Mutations in a minibinder against a bacterial radical SAM protein

The site on this bacterial radical SAM protein poses a mixed chemical problem. Its helices expose alanine, leucine, methionine and phenylalanine side chains, which offer no conventional hydrogen bonds, while arginines and a few amides lie close by. A binder has to accommodate both kinds of surface. All structures and outcomes described here are computational predictions, and none has been tested experimentally.

Target sequence: MNPFAGQIAYRMFRAWGRPEVLPLNYTFSLTARCNYRCATCRVQRSRVREMSADEYRKLFASLGGSPCWATFSGGEPFLREDLGDIVDSFCRTCRPRLVNIPTNGGFPVRIAEVARSLAKLHPGIGFIVNVSIDAVGERQDEIRGFPGAWENAVATIAEIKREQPHNLTVGIGTVVSKLNLGSFSGDRLALARLGAGSMVAEPAEIRAELMNQGLDIAPSAEEYLPIARLLTREMDSPRKRGWPGLARAFRRGYYLYAYRVLNGEGGLPCYAGFASVQIMPDGEVWACCIRGDRMGRLSDFGHDFGRLWRSGKARAARKIIKSRKCACPLANAAYTNMIFNFREGARVLANMLR

Starting design, an 84-residue minibinder: MSEALKRFVRAAMRRAKSDEEYRLAVAMIFLKFVAEEGPGITRESFDRFVEEAAEELPEFPEETRERFKRDLRRLWRFVFGEGR

Predicted structure:
Amino acid sequence: MNPFAGQIAYRMFRAWGRPEVLPLNYTFSLTARCNYRCATCRVQRSRVREMSADEYRKLFASLGGSPCWATFSGGEPFLREDLGDIVDSFCRTCRPRLVNIPTNGGFPVRIAEVARSLAKLHPGIGFIVNVSIDAVGERQDEIRGFPGAWENAVATIAEIKREQPHNLTVGIGTVVSKLNLGSFSGDRLALARLGAGSMVAEPAEIRAELMNQGLDIAPSAEEYLPIARLLTREMDSPRKRGWPGLARAFRRGYYLYAYRVLNGEGGLPCYAGFASVQIMPDGEVWACCIRGDRMGRLSDFGHDFGRLWRSGKARAARKIIKSRKCACPLANAAYTNMIFNFREGARVLANMLR
Amino acid sequence: MSEALKRFVRAAMRRAKSDEEYRLAVAMIFLKFVAEEGPGITRESFDRFVEEAAEELPEFPEETRERFKRDLRRLWRFVFGEGR
């Protein structure tokens, strides 16, 4: 589905409360378990049960064709032995355009095998494995809280590249925090040599999902500005056409938007709970991972997402989100919000005419 | 093309005083068309829209109206694919 083609329904939903269309952007947090002890994350403090593969099958049946793209995350999603089966079931049932699986890269062979198998089973669906790399070498090990984290990440990229289906991309995801500001520019050059198909970045922030309240990790606007400038320059050269060019234009817009948010210039109207949603490991549905606005628990609705989505609790959560003037640099939310914000969408497209 | 969109085309293009403002106006016009058509959008409806929108701008030089049409078609290709 082209997200621009559905724009009016989601705008009406946010403005008027109807039609109550299902979201197009789903994040499935599959587990709170993680094999690393990252400096920016306390997700392992969550002690929640994990939905079974059968519970996911029921959930996916209720989503129908609504997912346009989905993220399978958590602590470390590859700690789930059934990850491949869960994602395969999702793809068969919902037929999304894009599936993203962020990972710390701690299981190079397994990550590559699962990703490759999924991409071969579903040649019409795009798959991205985003390997989390915040620095180079020993510094990566320190930030990720695991000796060998750097070597694992490099090995994961190499293993995927060894036999890479056309619909599988290996990417690098960097969280910009107070811990990596000084090395970011030099590290960026070294990371480019790893040959990943994409490199993306976003500022660190406090998230209910990560249980990292109290950590001093987010960069200030002044600290982030030179990084934002570097990232936008990366998007300017060379220009691309078609969908890849549009994606680069949105990413460029995101980097400038993230700076504006950190600088206190406010955020876009938020579509969390309307066009995007977070599903926690135990089946609790949150509007977003930042504040954790709860919309209901899937088990209370027989894992029928539509019944939950149209419930009184879900509607109450959406009213709070509309009344709250949140501004956050979360890339997943910002990207969605930009698509449905007429003026920001126009700015992105206007840049394509340069 | 609705009367509301026709009014928007005229207003946005008449307000644009710089090349940057022109590009933003064209992009806004394109997005409003996409929103108005919704899931039923076709290349044929777009081609009609491009000609009709340019006809709303008779006071602009022919060269400007031709650029306007070309830029709308560039945005279509960026969003929906080249020649498809």

At the start, binder helix 2 lays A27, M28, F30 and L31 along the target helix running from F342 to L353. Binder helix 4 covers the end of that helix with R74, L75 and F78. Mutations always refer to the binder, and each mutant is made from and compared with the best design so far.

V79H is predicted to bind more weakly. Binder V79, in helix 4, sits just within reach of a largely nonpolar group of target residues, including F4, W243, L246 and L349. A larger, more polar histidine may fit poorly there, although the mutant cannot be placed reliably on the target.

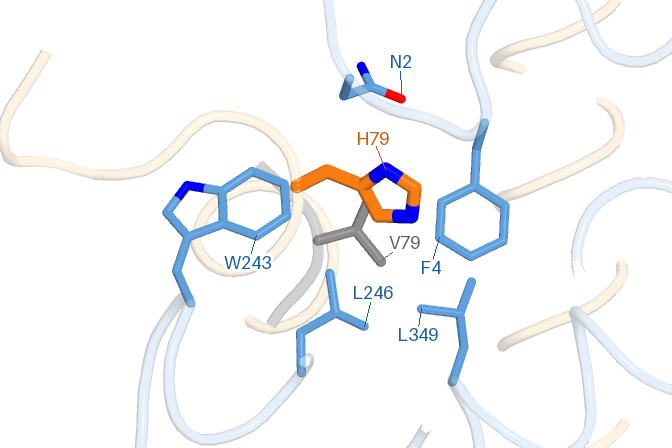
V79H is shown with target N2, F4, W243, L246 and L349, with the old side chain in gray, the new one in orange and target residues in blue. In every panel, a dashed line is a polar contact in that particular model; the text goes by what most predictions agree on, which may be fewer bonds.

G40R leaves predicted affinity about the same and is not kept. Neither glycine nor arginine at this binder loop position makes a lasting contact with the target.

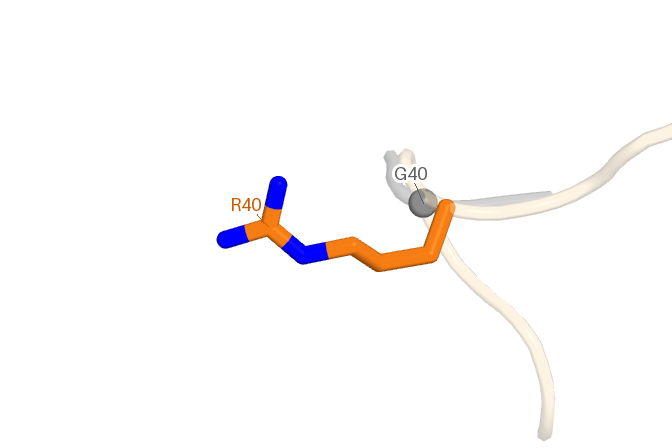
G40R is shown, with no target residue near enough to draw.

V34I also scores about level with the starting design. In binder helix 2, valine rests on target F4, whereas isoleucine meets target M12 and W16. One nonpolar contact is exchanged for another, and valine stays.

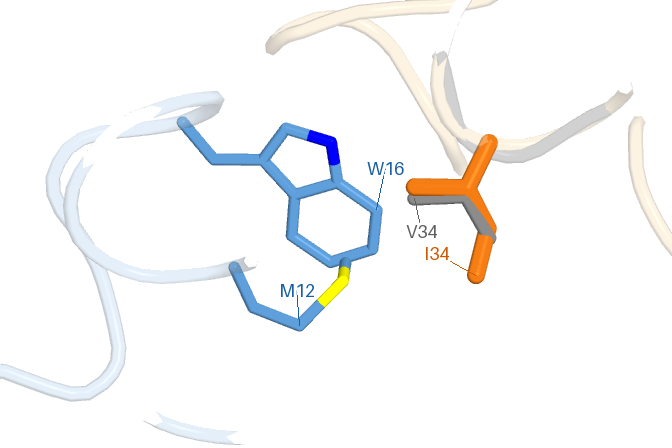
V34I is shown with target M12 and W16, the old binder overlaid on the new pose.

E82F makes no appreciable difference to the score. This binder loop residue loses its salt bridge to target R241, the phenylalanine finds no steady partner, and the binder shifts. The salt bridge appears dispensable, but the mutation is not adopted.

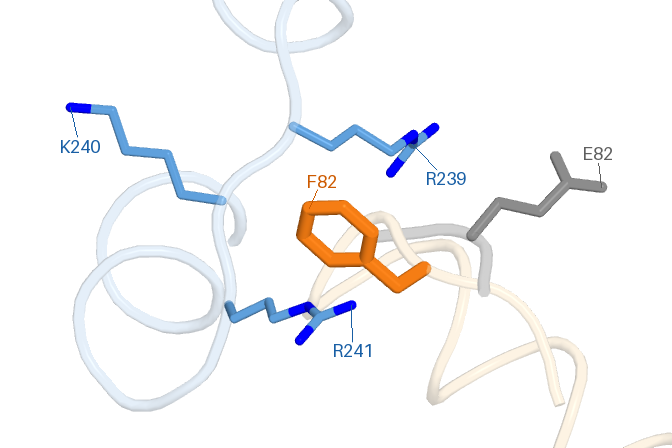
E82F is shown with target R239, K240 and R241, the old binder overlaid on the new pose.

L75K brings a large predicted loss. Binder L75, in helix 4, lies against target L349 and L353, and with lysine there is no dependable binding arrangement. The likely cause is the cost of burying a charge between two leucines.

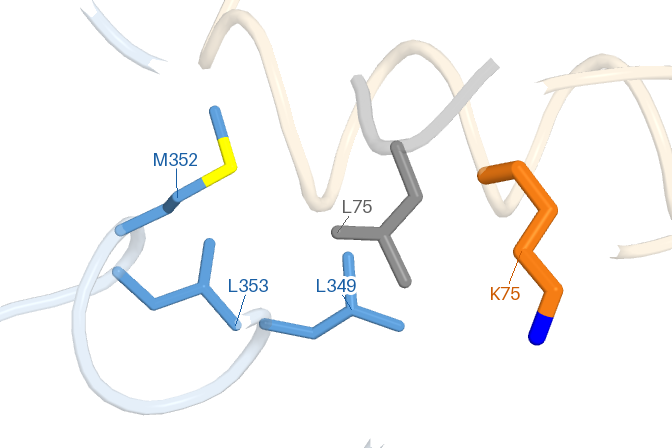
L75K is shown with target L349, M352 and L353.

L24M+P39A+G40R+F78N is predicted to bind more tightly and becomes the best design so far. In binder helix 2, L24 touches only target A346, while M24 also reaches target R343 and R347, perhaps because flexible methionine can follow the nonpolar stems of the arginines. Binder N78 keeps the contact that phenylalanine makes with target M352, and loop positions 39 and 40 remain largely uninvolved. M24 is a plausible contributor, but its effect is not isolated.

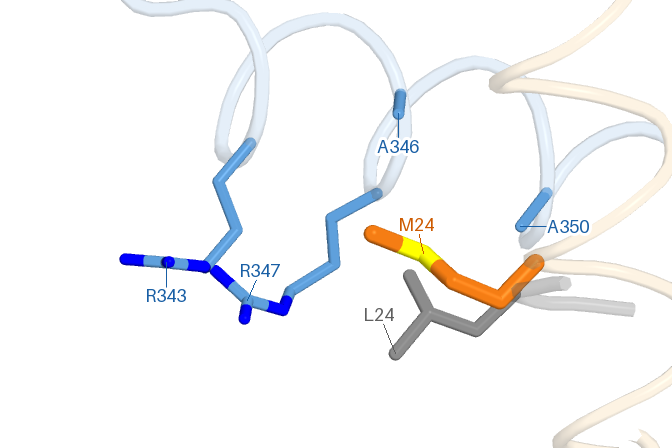
L24M is shown with target R343, A346, R347 and A350.

A12R+E37K+T42S is superior by the score, and all three mutations are carried forward. These positions, in helix 1, helix 2 and a loop, have no persistent target contact before or after. Elsewhere, binder F8 replaces binder K32 against target F342. The contacts do not clearly explain the gain.

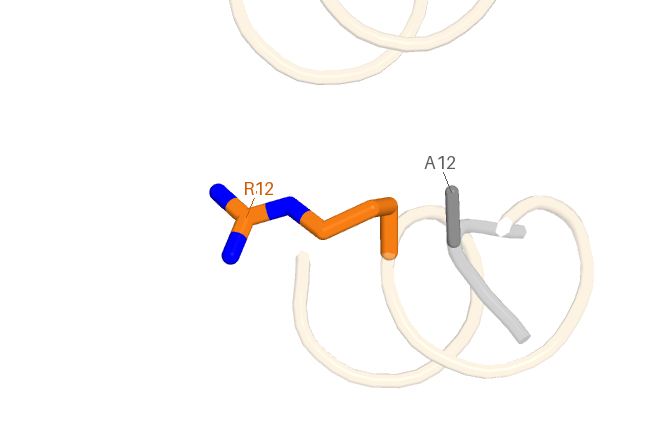
A12R is shown, with no target residue near enough to draw.

R23F+N78V+F80D has far lower predicted affinity. The binder docks differently: position 23 leaves target A350, L353 and R354 for target M12, W16, R18 and P19. Binder N78, which in the best design so far touches target M352 and hydrogen-bonds to the backbone of target G242, gives way to a valine against target A15. Binder D80 loses the contact of F80 with target N2. No single mutation can be blamed for the move.

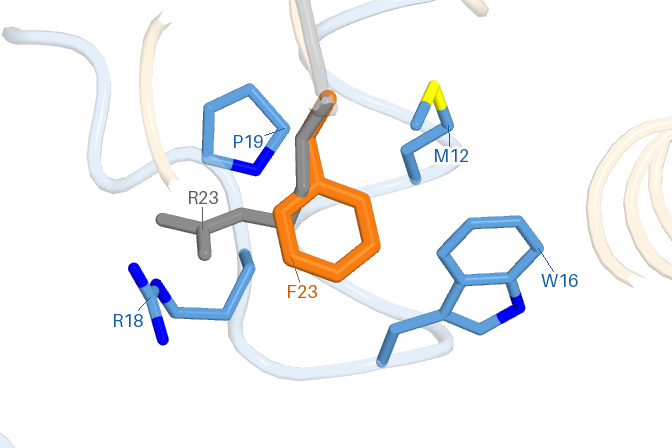
R23F is shown with target M12, W16, R18 and P19, the old binder overlaid on the new pose.

D19E+M24L+K37Q+N78F is far inferior by the score. Binder L24 no longer reaches target R343, and F78 touches target G242 and M352 without the hydrogen bond to G242. Binder positions 19 and 37 stay off the interface. This suggests that M24, N78 or both matter, although indirect effects of the other mutations remain possible.

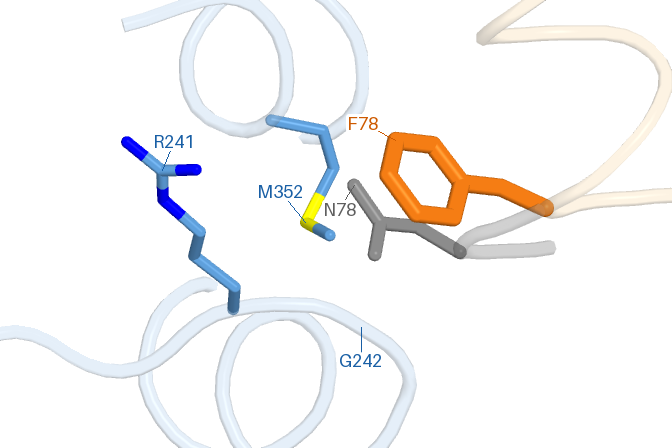
N78F is shown with target R241, G242 and M352.

M24E+A27M+V34F+A35D is predicted to bind much more weakly, and its placement is uncertain. All four mutations lie in helix 2. Binder A27 fits against target A346, L349 and A350, where methionine may be too large, and F34 may likewise crowd target F4. The other two mutations introduce negative charges near target A346 and I8. These possible costs cannot be separated.

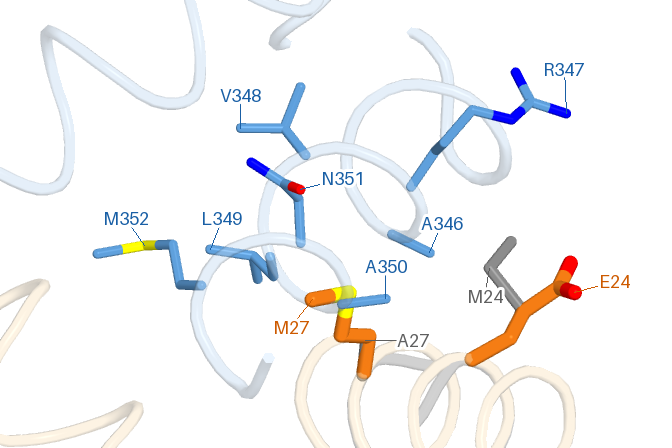
A27M and M24E are shown with target A346 through M352, the mutant overlaid on the earlier pose.

With M24K+A35S+D71E+F80I, predicted affinity is again much lower, and no reliable complex emerges. Binder K24 would bring a positive charge beside target R343 and R347, so repulsion is a reasonable inference. However, the other mutations alter residues next to target I8, L353 and N2 and may also contribute.

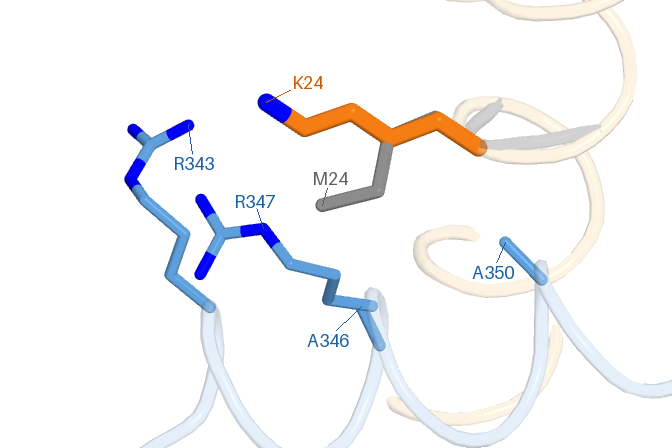
M24K is shown with target R343, A346, R347 and A350, the mutant overlaid on the earlier pose.

R23M+F30L+A39R+D71L gives a large predicted loss. Binder M23 keeps target L353 but gives up A350 and R354, and the smaller L30 loses the contact of F30 with target L349. Binder L71 still touches target L353, while position 39 stays free. Binder R74 also loses its hydrogen bond to the backbone of target M352, and binder R12 approaches the like charge of target R343. Several small disruptions may add up here.

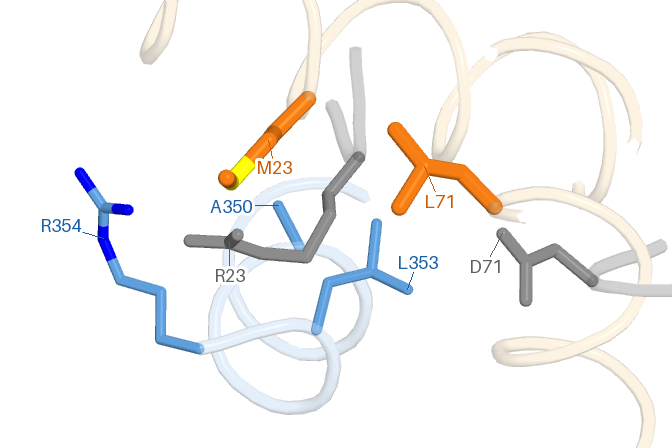
R23M and D71L are shown with target A350, L353 and R354.

A35V yields a predicted gain and joins the best design so far. Alanine at this helix 2 position only grazes target I8, whereas valine sits against both Q7 and I8, apparently filling spare room. The backbones of binder V34 and G38 gain hydrogen bonds to target N2, and binder K32 returns to target F342, although binder R23 leaves target A350.

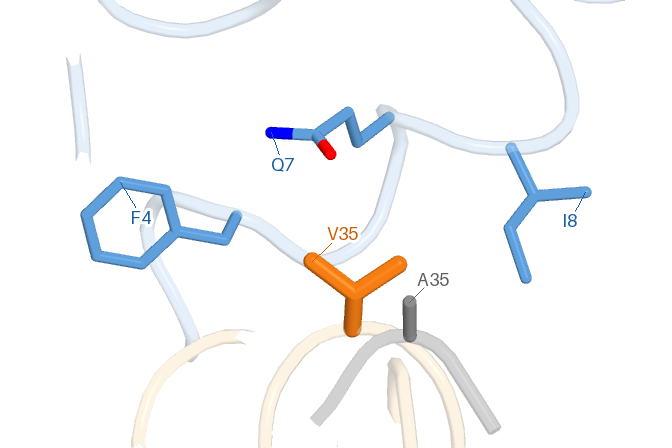
A35V is shown with target F4, Q7 and I8.

R23H+V35A+L75Q+N78D is predicted to bind far more weakly. New contacts do form: binder H23 adds target A350, binder Q75 hydrogen-bonds to the backbone of target L349, and binder D78 makes a salt bridge with target R241 and a hydrogen bond to G242. Yet position 75 stops packing against target L349, position 35 loses target Q7, and the bonds from binder V34 and G38 to target N2 disappear. The new polar contacts seem not to repay these losses.

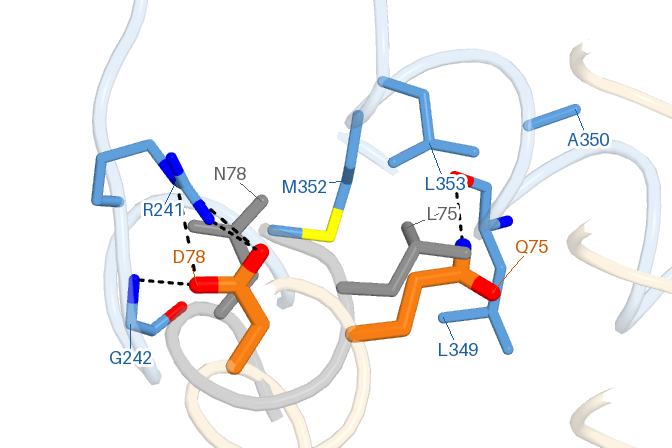
N78D and L75Q are shown with target R241, G242, L349, M352 and L353.

V35N is inferior by the score. Binder N35 still touches target I8 and gains a hydrogen bond to target Q7. However, binder K32 leaves target F342, and a backbone bond from binder V79 to target N2 replaces those from V34 and G38. Since valine outperforms both alanine and asparagine, this position probably benefits from some nonpolar bulk.

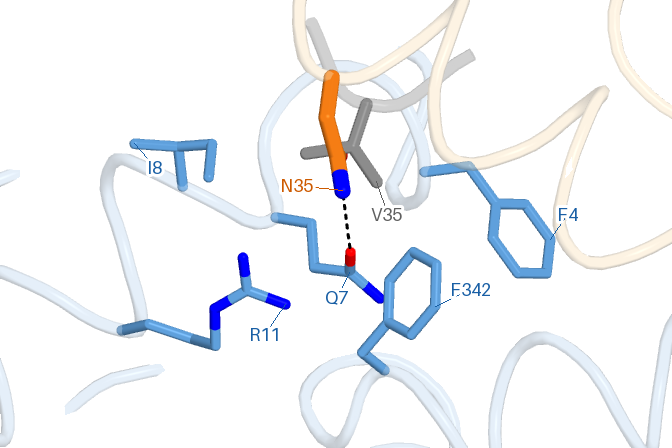
V35N is shown with target F4, Q7, I8, R11 and F342.

For L31W+E36W+G38L, the predicted loss is large. Binder L31 nestles among target F4, F342, G345, A346 and L349. Tryptophan reaches target Q7 but loses G345 and A346, suggesting that it is too bulky to settle over these small residues. Binder L38 touches target I8 in place of the backbone bond to N2, and binder W36 finds no partner. Binder F8 and K32 also leave target F342. The share of each mutation is unresolved.

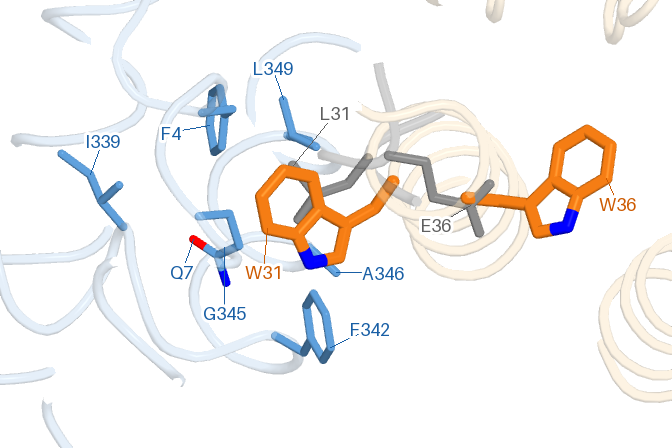
L31W and E36W are shown with target F4, Q7, F342, G345, A346 and L349.

The best design overall carries A12R+L24M+A35V+E37K+P39A+G40R+T42S+F78N. It is predicted to bind far more tightly than the starting design, and its interface is modelled with confidence.

Final sequence: MSEALKRFVRARMRRAKSDEEYRMAVAMIFLKFVVEKGARISRESFDRFVEEAAEELPEFPEETRERFKRDLRRLWRNVFGEGR

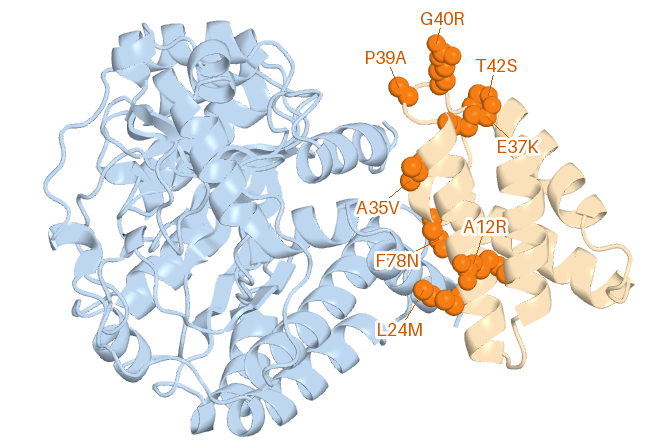
The final complex is shown with the target in pale blue, the binder in pale orange and side chains that differ from the start as orange spheres.

The predictions favor a closely fitted nonpolar face against target F4 and the helix from F342 to L353, built from a small binder A27, aromatic F30, and leucines at 31 and 75. At its edges, they favor binder V35 against target Q7 and I8, and valine over histidine at binder position 79. Methionine at binder position 24 and asparagine at 78 also appear suitable, although, as for positions 27, 30 and 31, the evidence comes only from combined mutations. Hydrogen bonds from binder R74 to the backbone of target M352 and L353, and from the binder backbone to target N2, complete the modelled interface. The predictions argue against lysine at binder position 75 and against trading nonpolar packing for polar contacts. More tentatively, they disfavor extra bulk at binder positions 27 and 31 and a charge of either sign at 24.